The target is the small ribosomal subunit protein bS18 from Petrotoga mobilis. Its site combines a helical surface with neighboring loops, including the largely hydrophobic tail of the chain.

Target sequence: MAYVKKERKRIKKCKLCRDNVEYIDYKDVRKLKEFMNDKGKILPKRINGNCAKHQRMVRTAIQRARKMMLVPYVNE

The binder is a nanobody, numbered sequentially along its chain, and starts as: QLQLVESGGGLVQAGGSLRLSCTASGSGYNMGWFRQGPGKEREFVAYISSNGGGTYYADSVKGRFTISRDNAKNTLYLQMNSLKSEDTAVYYCAARRPNYFGAPVWGKGTRVTVSS

Here is the predicted structure of the unmutated complex.
């Protein structure tokens, strides 16, 4: 009998995984804004509904967008 | 309409210094310097918040360049020391209101050429 890996009954799928997102464009301000509050803070992973991988991609894109002056830093 | 006018560009020998200025037609902007070298995309150089309390630098210029501002004159500065040939570029001033989402207003740029 082969080793059987039991999967959890339910995995909370992140929206970005469902859409097979492999890249987040830092120039797409409208999309980045969905992951930020109106004070420029990056929303927590659980609020964004992102897995850890996609949350890191979101953070990287937003940090790059901040440097390009496309989105604000926190509490500007 | 916000207008940004850069000045201070020119030809300088490697190891030398140059100071760029950018005069804004209004106040209350977060401001930054960007540059575009030959055949390259425009890249971030330095950023300063409207009150002067927050500054950020590209790794390639840390320790050599200093961003500052004089809010009484609505003027942004970039002090460039220990210049290298790879610093050759058109340097652009940029400004954006605090807490704004969207592209900044750009100046027309000032050319810096670093010769060996």
């Amino acid at each position: 009998m082969a080793y059987v890996k039991k999967e959890r009954k339910r995995i909370k799928k992140c929206k970005l995984c469902r859409d097979n997102v492999e890249y987040i464009d830092y120039k797409d301000v409208r999309k980045l804004k969905e992951f930020m509050n109106d004070k420029g803070k990056i929303l927590p992973k659980r609020i964004n509904g992102n897995c850890a991988k996609h949350q890191r991609m979101v953070r990287t894109a937003i940090q790059r967008a901040r440097k390009m002056m496309l989105v604000p830093y926190v509490n500007e | 309409q916000l207008q940004l006018v850069e000045s201070g560009g020119g030809l300088v020998q490697a190891g030398g210094s140059l100071r760029l200025s950018c005069t804004a037609s209004g106040s209350g902007y977060n401001m930054g310097w960007f540059r575009q070298g030959p055949g390259k995309e425009r890249e971030f150089v330095a950023y300063i918040s409207s009150n002067g309390g927050g500054t950020y630098y590209a790794d390639s210029v840390k320790g050599r360049f200093t961003i500052s501002r004089d809010n009484a004159k609505n003027t942004l500065y970039l002090q460039m020391n220990s210049l290298k040939s790879e610093d050759t570029a058109v340097y652009y001033c940029a400004a954006r209101r605090p807490n704004y989402f969207g592209a900044p207003v750009w100046g027309k740029g000032t050319r810096v050429t670093v010769s060996s």

Target Val29, Lys33, Lys67 and Met68 lie in helices, while Met36 and the tail from Met69 to Glu76 lie in loops. All structures and changes in binding here come from computation, not experiment. Each candidate is made from, and compared with, the best so far, called the working design.

The first candidate, p.Gly32Asn, is predicted to bind far worse. Binder Gly32 only grazes target Met69, and with asparagine the complex cannot be modelled reliably. Glycine may be needed because space is tight or the backbone requires its flexibility.

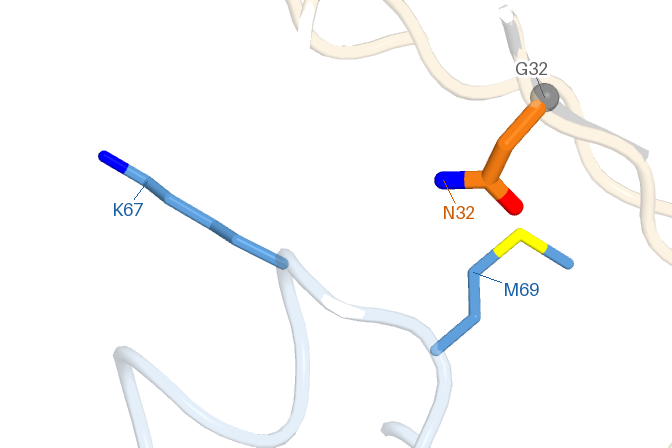
The p.Gly32Asn variant is laid onto the earlier pose, with the old residue gray, the new one orange, and target Lys67 and Met69 blue. Each close-up shows one of several predicted models, with close polar atoms joined by dashes; some don't hold up in repeat predictions, and the text doesn't count them.

With p.Gly54Arg, predicted affinity increases. Glycine has no steady contact, whereas arginine lies against target Glu76 and forms a salt bridge with it. Binder Asn30 and Arg96 give up their bonds to Glu76, but Arg96 gains a hydrogen bond to the backbone of target Val71. Positive charge plausibly suits this acidic chain end, and the edit is carried forward.

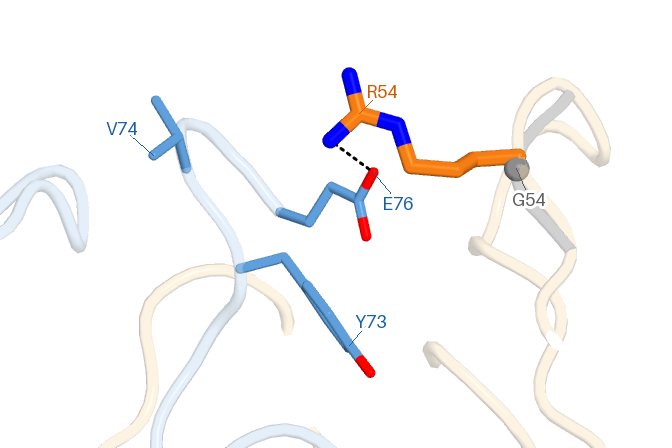
The p.Gly54Arg edit appears with target Tyr73, Val74 and Glu76.

Next, p.Tyr100Ile is predicted to destabilize the complex. Tyrosine brushes target Leu70, Val71 and Pro72, and isoleucine only Pro72. Contacts this faint do not readily explain the loss.

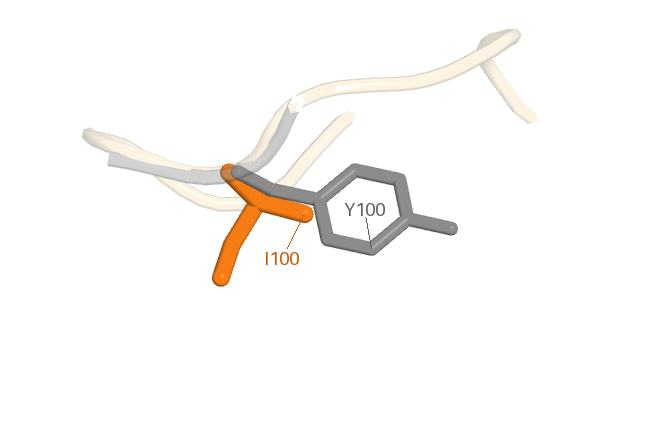
The p.Tyr100Ile edit is shown with no target residue near enough to draw.

The edit p.Phe101Ile is predicted to be very damaging. Phenylalanine nestles among target Val29, Lys33, Met36, Val71 and Pro72, linking helix and tail. Isoleucine loses Met36 and Val71, and binder Arg54 loses its salt bridge. Hydrophobicity alone seems insufficient without the reach of a ring.

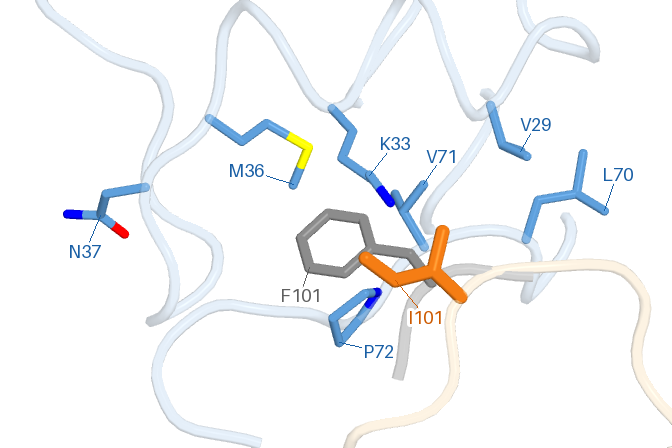
Target Val29, Lys33, Met36, Val71 and Pro72 surround p.Phe101Ile.

At the same position, p.Phe101Gln sharply decreases predicted affinity. No dependable pose emerges, but a flexible polar amide is probably a poor substitute for a ring in this mostly nonpolar pocket.

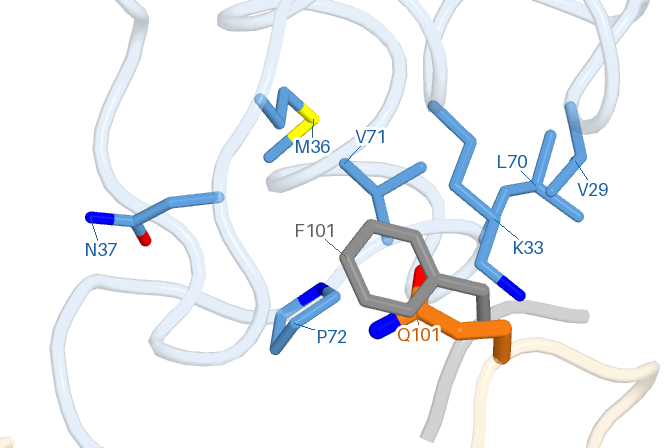
The p.Phe101Gln variant is overlaid on the earlier pose, among target Val29, Lys33, Met36, Val71 and Pro72.

The candidate p.Arg96Tyr is predicted to bind much worse. Arginine rests on target Met69 and hydrogen-bonds to the backbone of Met69 and Val71. The variant cannot be placed with confidence, perhaps because a rigid phenol cannot reproduce arginine's several hydrogen-bond donors.

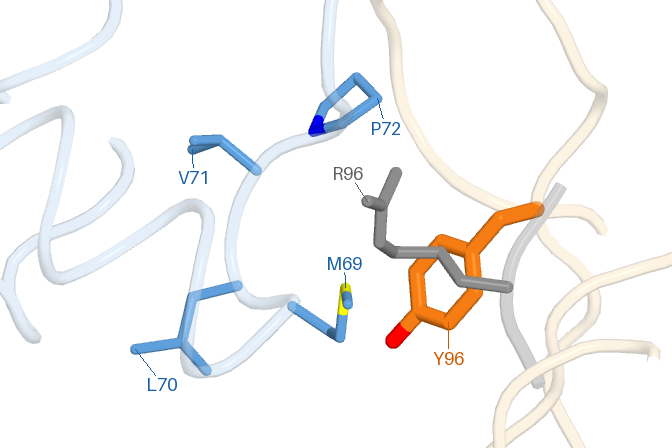
The p.Arg96Tyr edit is seen beside target Met69, Leu70, Val71 and Pro72.

Under p.Tyr56Val + p.Phe101Tyr, the modelled interface improves. Valine still meets target Tyr73, the new tyrosine keeps phenylalanine's pocket partners, and binder Arg54 now also leans on Tyr73. This candidate alone cannot apportion the credit, and both edits enter the working design.

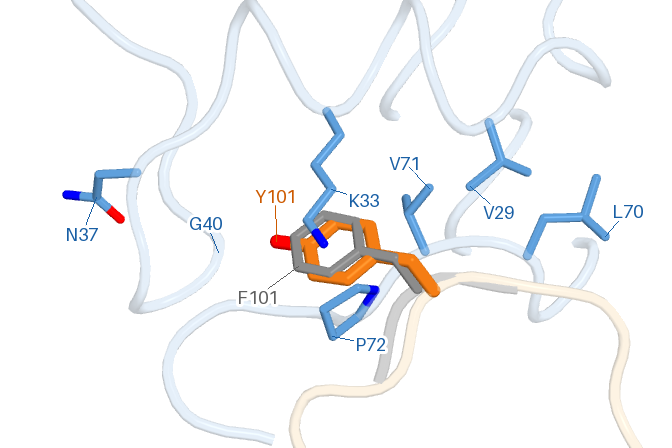
The p.Phe101Tyr edit is drawn with target Val29, Lys33, Val71 and Pro72.

Predicted affinity decreases with p.Asn99Tyr. Asparagine makes a backbone hydrogen bond with target Glu76; tyrosine stays bonded to Glu76 and spreads over target Lys39, Pro72 and Asn75. However, binder Ser49 and Arg54 lose their hold on Glu76 as Asn30 and Arg96 bond to it. That rearrangement may cost more than the added surface returns.

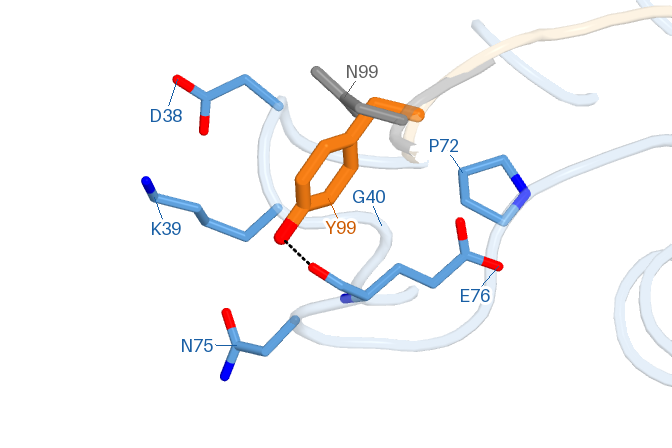
Target Lys39, Pro72, Asn75 and Glu76 flank p.Asn99Tyr.

The reversal p.Val56Tyr is predicted to bind worse. Either side chain contacts target Tyr73, but with tyrosine, binder Ser49 and Arg54 no longer sit against target Glu76. The compact valine appears to help, possibly by leaving its neighbors room.

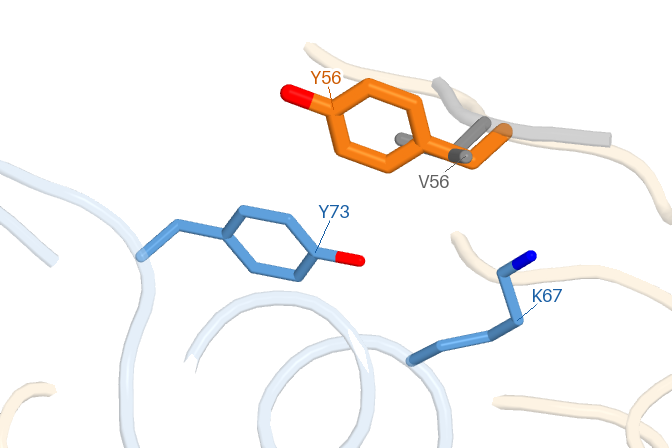
The p.Val56Tyr edit appears with target Lys67 and Tyr73.

With p.Tyr101Gln, the modelled interface deteriorates severely. Glutamine retains target Lys33 and Pro72 but loses Val29, Met36 and Val71. The lost partners are all hydrophobic, which suggests that covering them is much of the ring's job.

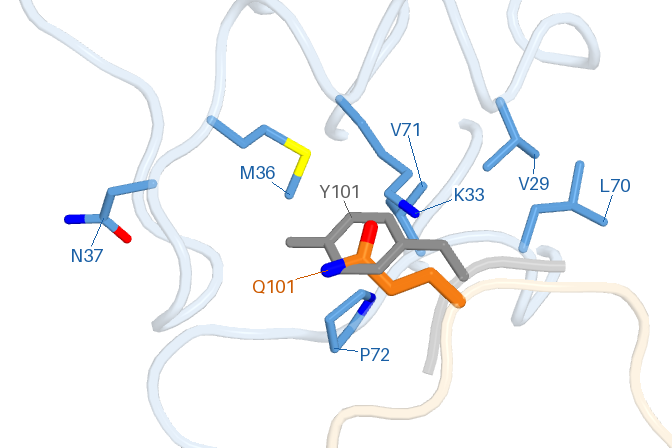
The p.Tyr101Gln edit sits among target Val29, Lys33, Met36, Val71 and Pro72.

The reversal p.Tyr101Phe leaves predicted affinity about the same. Both rings touch the same target residues, so the hydroxyl seems dispensable, and the earlier paired gain probably comes from binder Val56. The working design keeps Tyr101.

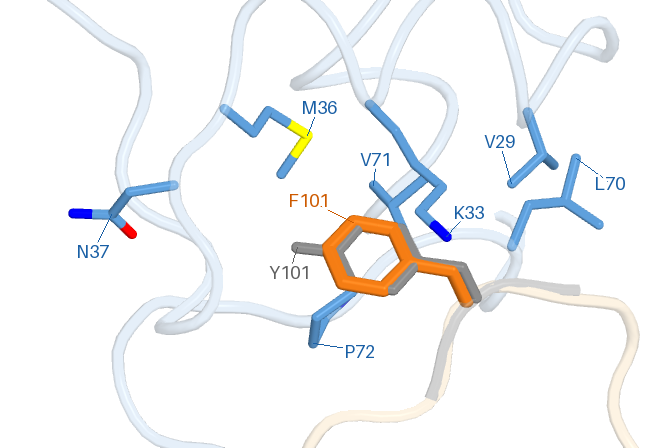
Target Val29, Lys33, Met36, Val71 and Pro72 frame p.Tyr101Phe.

Nearby, p.Ala103Ser is predicted to be tolerated, without real gain. Both small side chains merely skim target Met69 and Leu70, apparently leaving a hydroxyl little to do. Alanine stays.

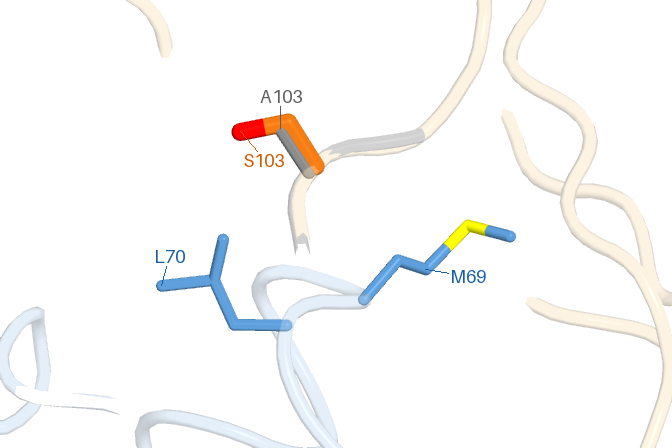
The p.Ala103Ser edit is shown beside target Met69 and Leu70.

The pair p.Val56Met + p.Ala94Met is predicted to destabilize the complex greatly. Beforehand, valine contacts target Tyr73 and alanine just reaches target Met69; afterward there is no trustworthy pose. Either longer side chain could cause crowding, and their effects cannot be separated.

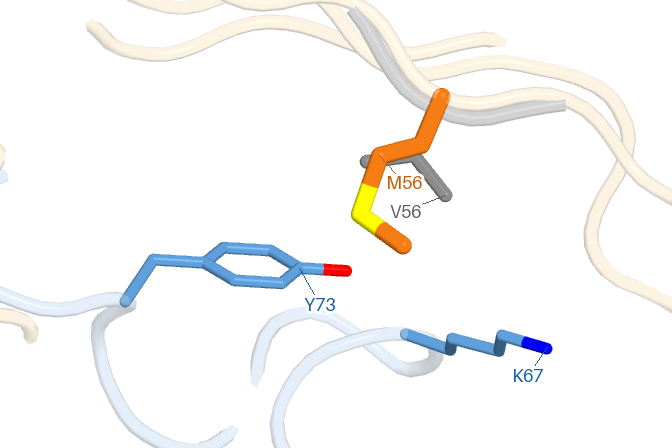
The p.Val56Met edit is superimposed on the earlier pose, near target Lys67 and Tyr73.

The edit p.Asn30Val is predicted to be advantageous. Asparagine presses against target Glu76, while valine only lightly touches it and Met69. Binder Arg96 regains its salt bridge to Glu76, Arg54 bonds to the backbone of target Val74, and binder Phe34 meets target Lys67, although some packing on Met69 and Glu76 is lost. The benefit may thus be indirect, from freeing Glu76 for another partner. Val30 joins the working design.

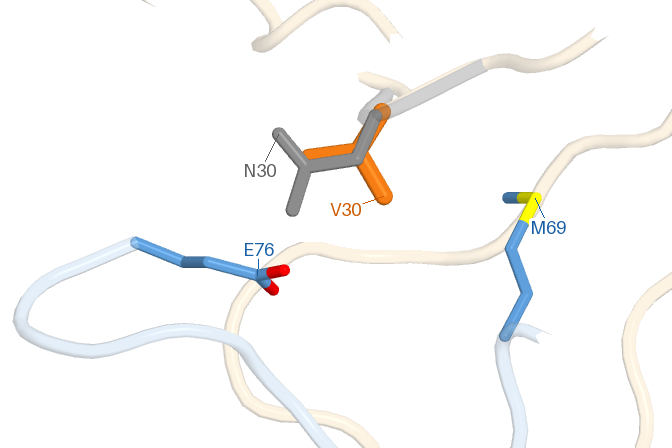
The p.Asn30Val edit is drawn with target Met69 and Glu76.

Predicted affinity decreases steeply with p.Tyr47Val + p.Ala94Met. Binder Tyr47 lies against target Tyr73 and hydrogen-bonds to target Glu76, a bond valine's side chain cannot make. The variant has no reliable pose, like the other candidate with binder Met94, but neither isolates that edit.

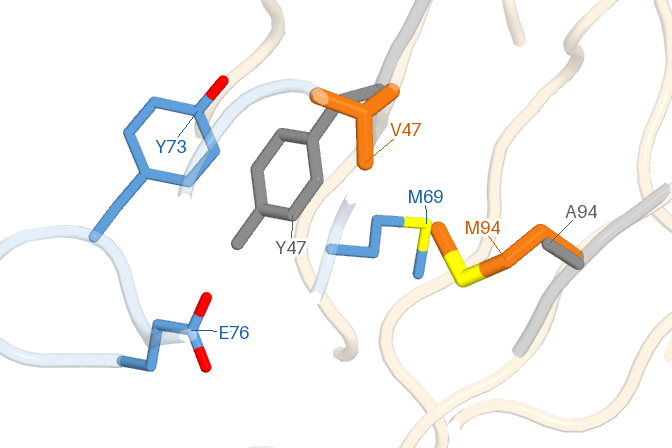
The p.Tyr47Val + p.Ala94Met variant is laid onto the earlier pose, with target Met69, Tyr73 and Glu76.

The candidate p.Val56Tyr + p.Gly102Tyr is predicted to bind far worse. Binder position 56 still contacts target Tyr73 and position 102 keeps its backbone hydrogen bond with target Leu70, but binder Arg54 leaves Tyr73. Since p.Val56Tyr alone costs less in an earlier design, replacing glycine may add strain that the contacts do not reveal.

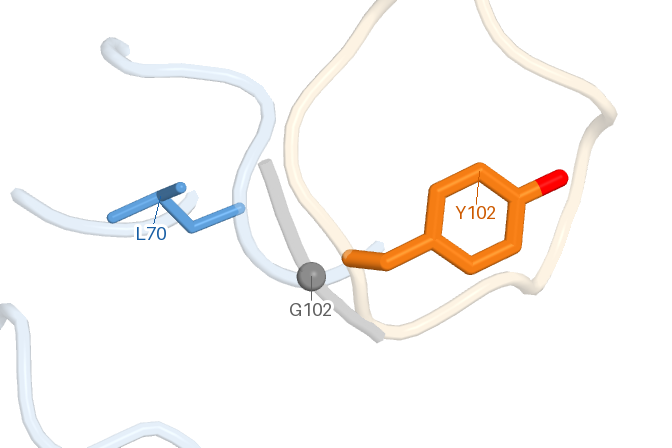
The p.Gly102Tyr edit appears next to target Leu70.

With p.Tyr101Pro, the modelled interface deteriorates. Proline keeps target Lys33 and Pro72 but not Val29, Met36 or Val71, and binder Arg96 loses its bond to Val71. An underfilled pocket is again the likely cause, though the contacts do not explain why the penalty is milder than for isoleucine or glutamine.

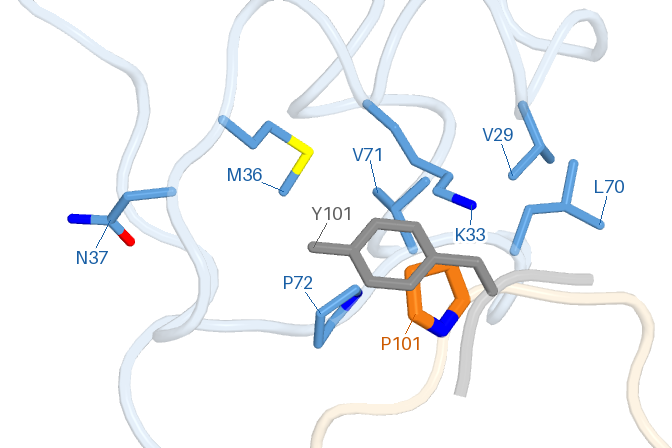
Target Val29, Lys33, Met36, Val71 and Pro72 surround p.Tyr101Pro.

The combination p.Arg54Met + p.Tyr100Trp is predicted to be damaging. Methionine preserves arginine's contact with target Tyr73 but not its hydrogen bond to the backbone of target Val74. Tryptophan, like tyrosine, scarcely reaches target Leu70, Val71 and Pro72. The missing bond is a plausible cause, but either edit could contribute.

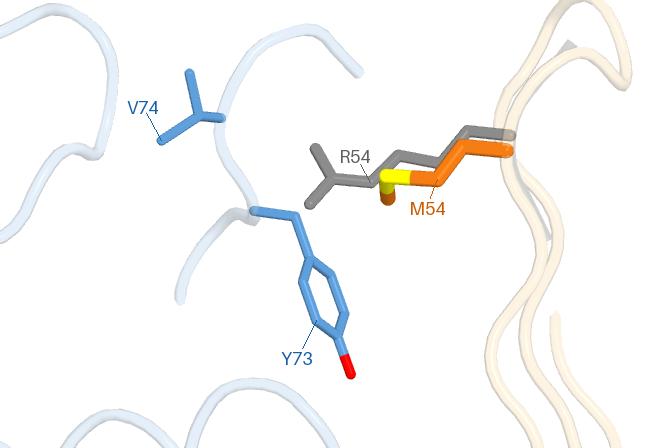
The p.Arg54Met edit is seen with target Tyr73 and Val74.

The best design overall carries p.Asn30Val + p.Gly54Arg + p.Tyr56Val + p.Phe101Tyr and is predicted to bind far better than the start, with a confidently modelled interface.

Final sequence: QLQLVESGGGLVQAGGSLRLSCTASGSGYVMGWFRQGPGKEREFVAYISSNGGRTVYADSVKGRFTISRDNAKNTLYLQMNSLKSEDTAVYYCAARRPNYYGAPVWGKGTRVTVSS

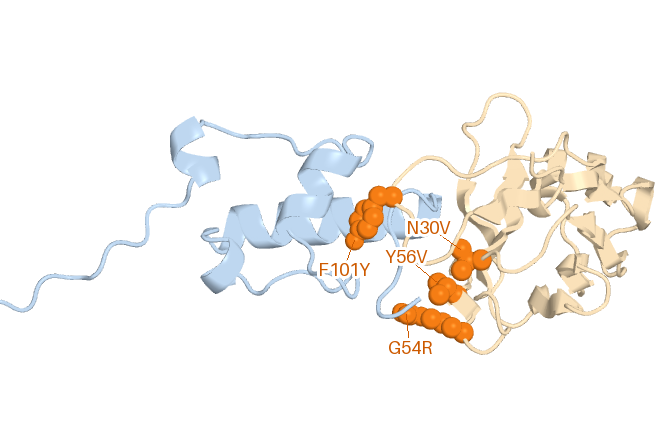
The whole final complex shows the target in pale blue and the binder in pale orange, with side chains that differ from the start as orange spheres.

For this target, the predictions favor a binder that fills the pocket between helix and tail while hydrogen-bonding along the tail's backbone. Binder position 101 calls for an aromatic ring, phenylalanine or tyrosine, that reaches target Val29, Met36 and Val71. Arginines at binder positions 96 and 54 supply bonds to the backbone of target Met69, Val71 and Val74, and Arg96 also pairs with target Glu76. Valine is favored at binder positions 30 and 56. Around these, binder Phe34, Phe44 and Tyr47 provide aromatic packing, and Gly102 bonds to target Leu70.

The predictions disfavor isoleucine, glutamine or proline at binder position 101, tyrosine at 56, 96 or 99, isoleucine at 100 and asparagine at 32. Added bulk at 94 or 102 and removal of Tyr47 also look risky, although that evidence comes only from paired edits.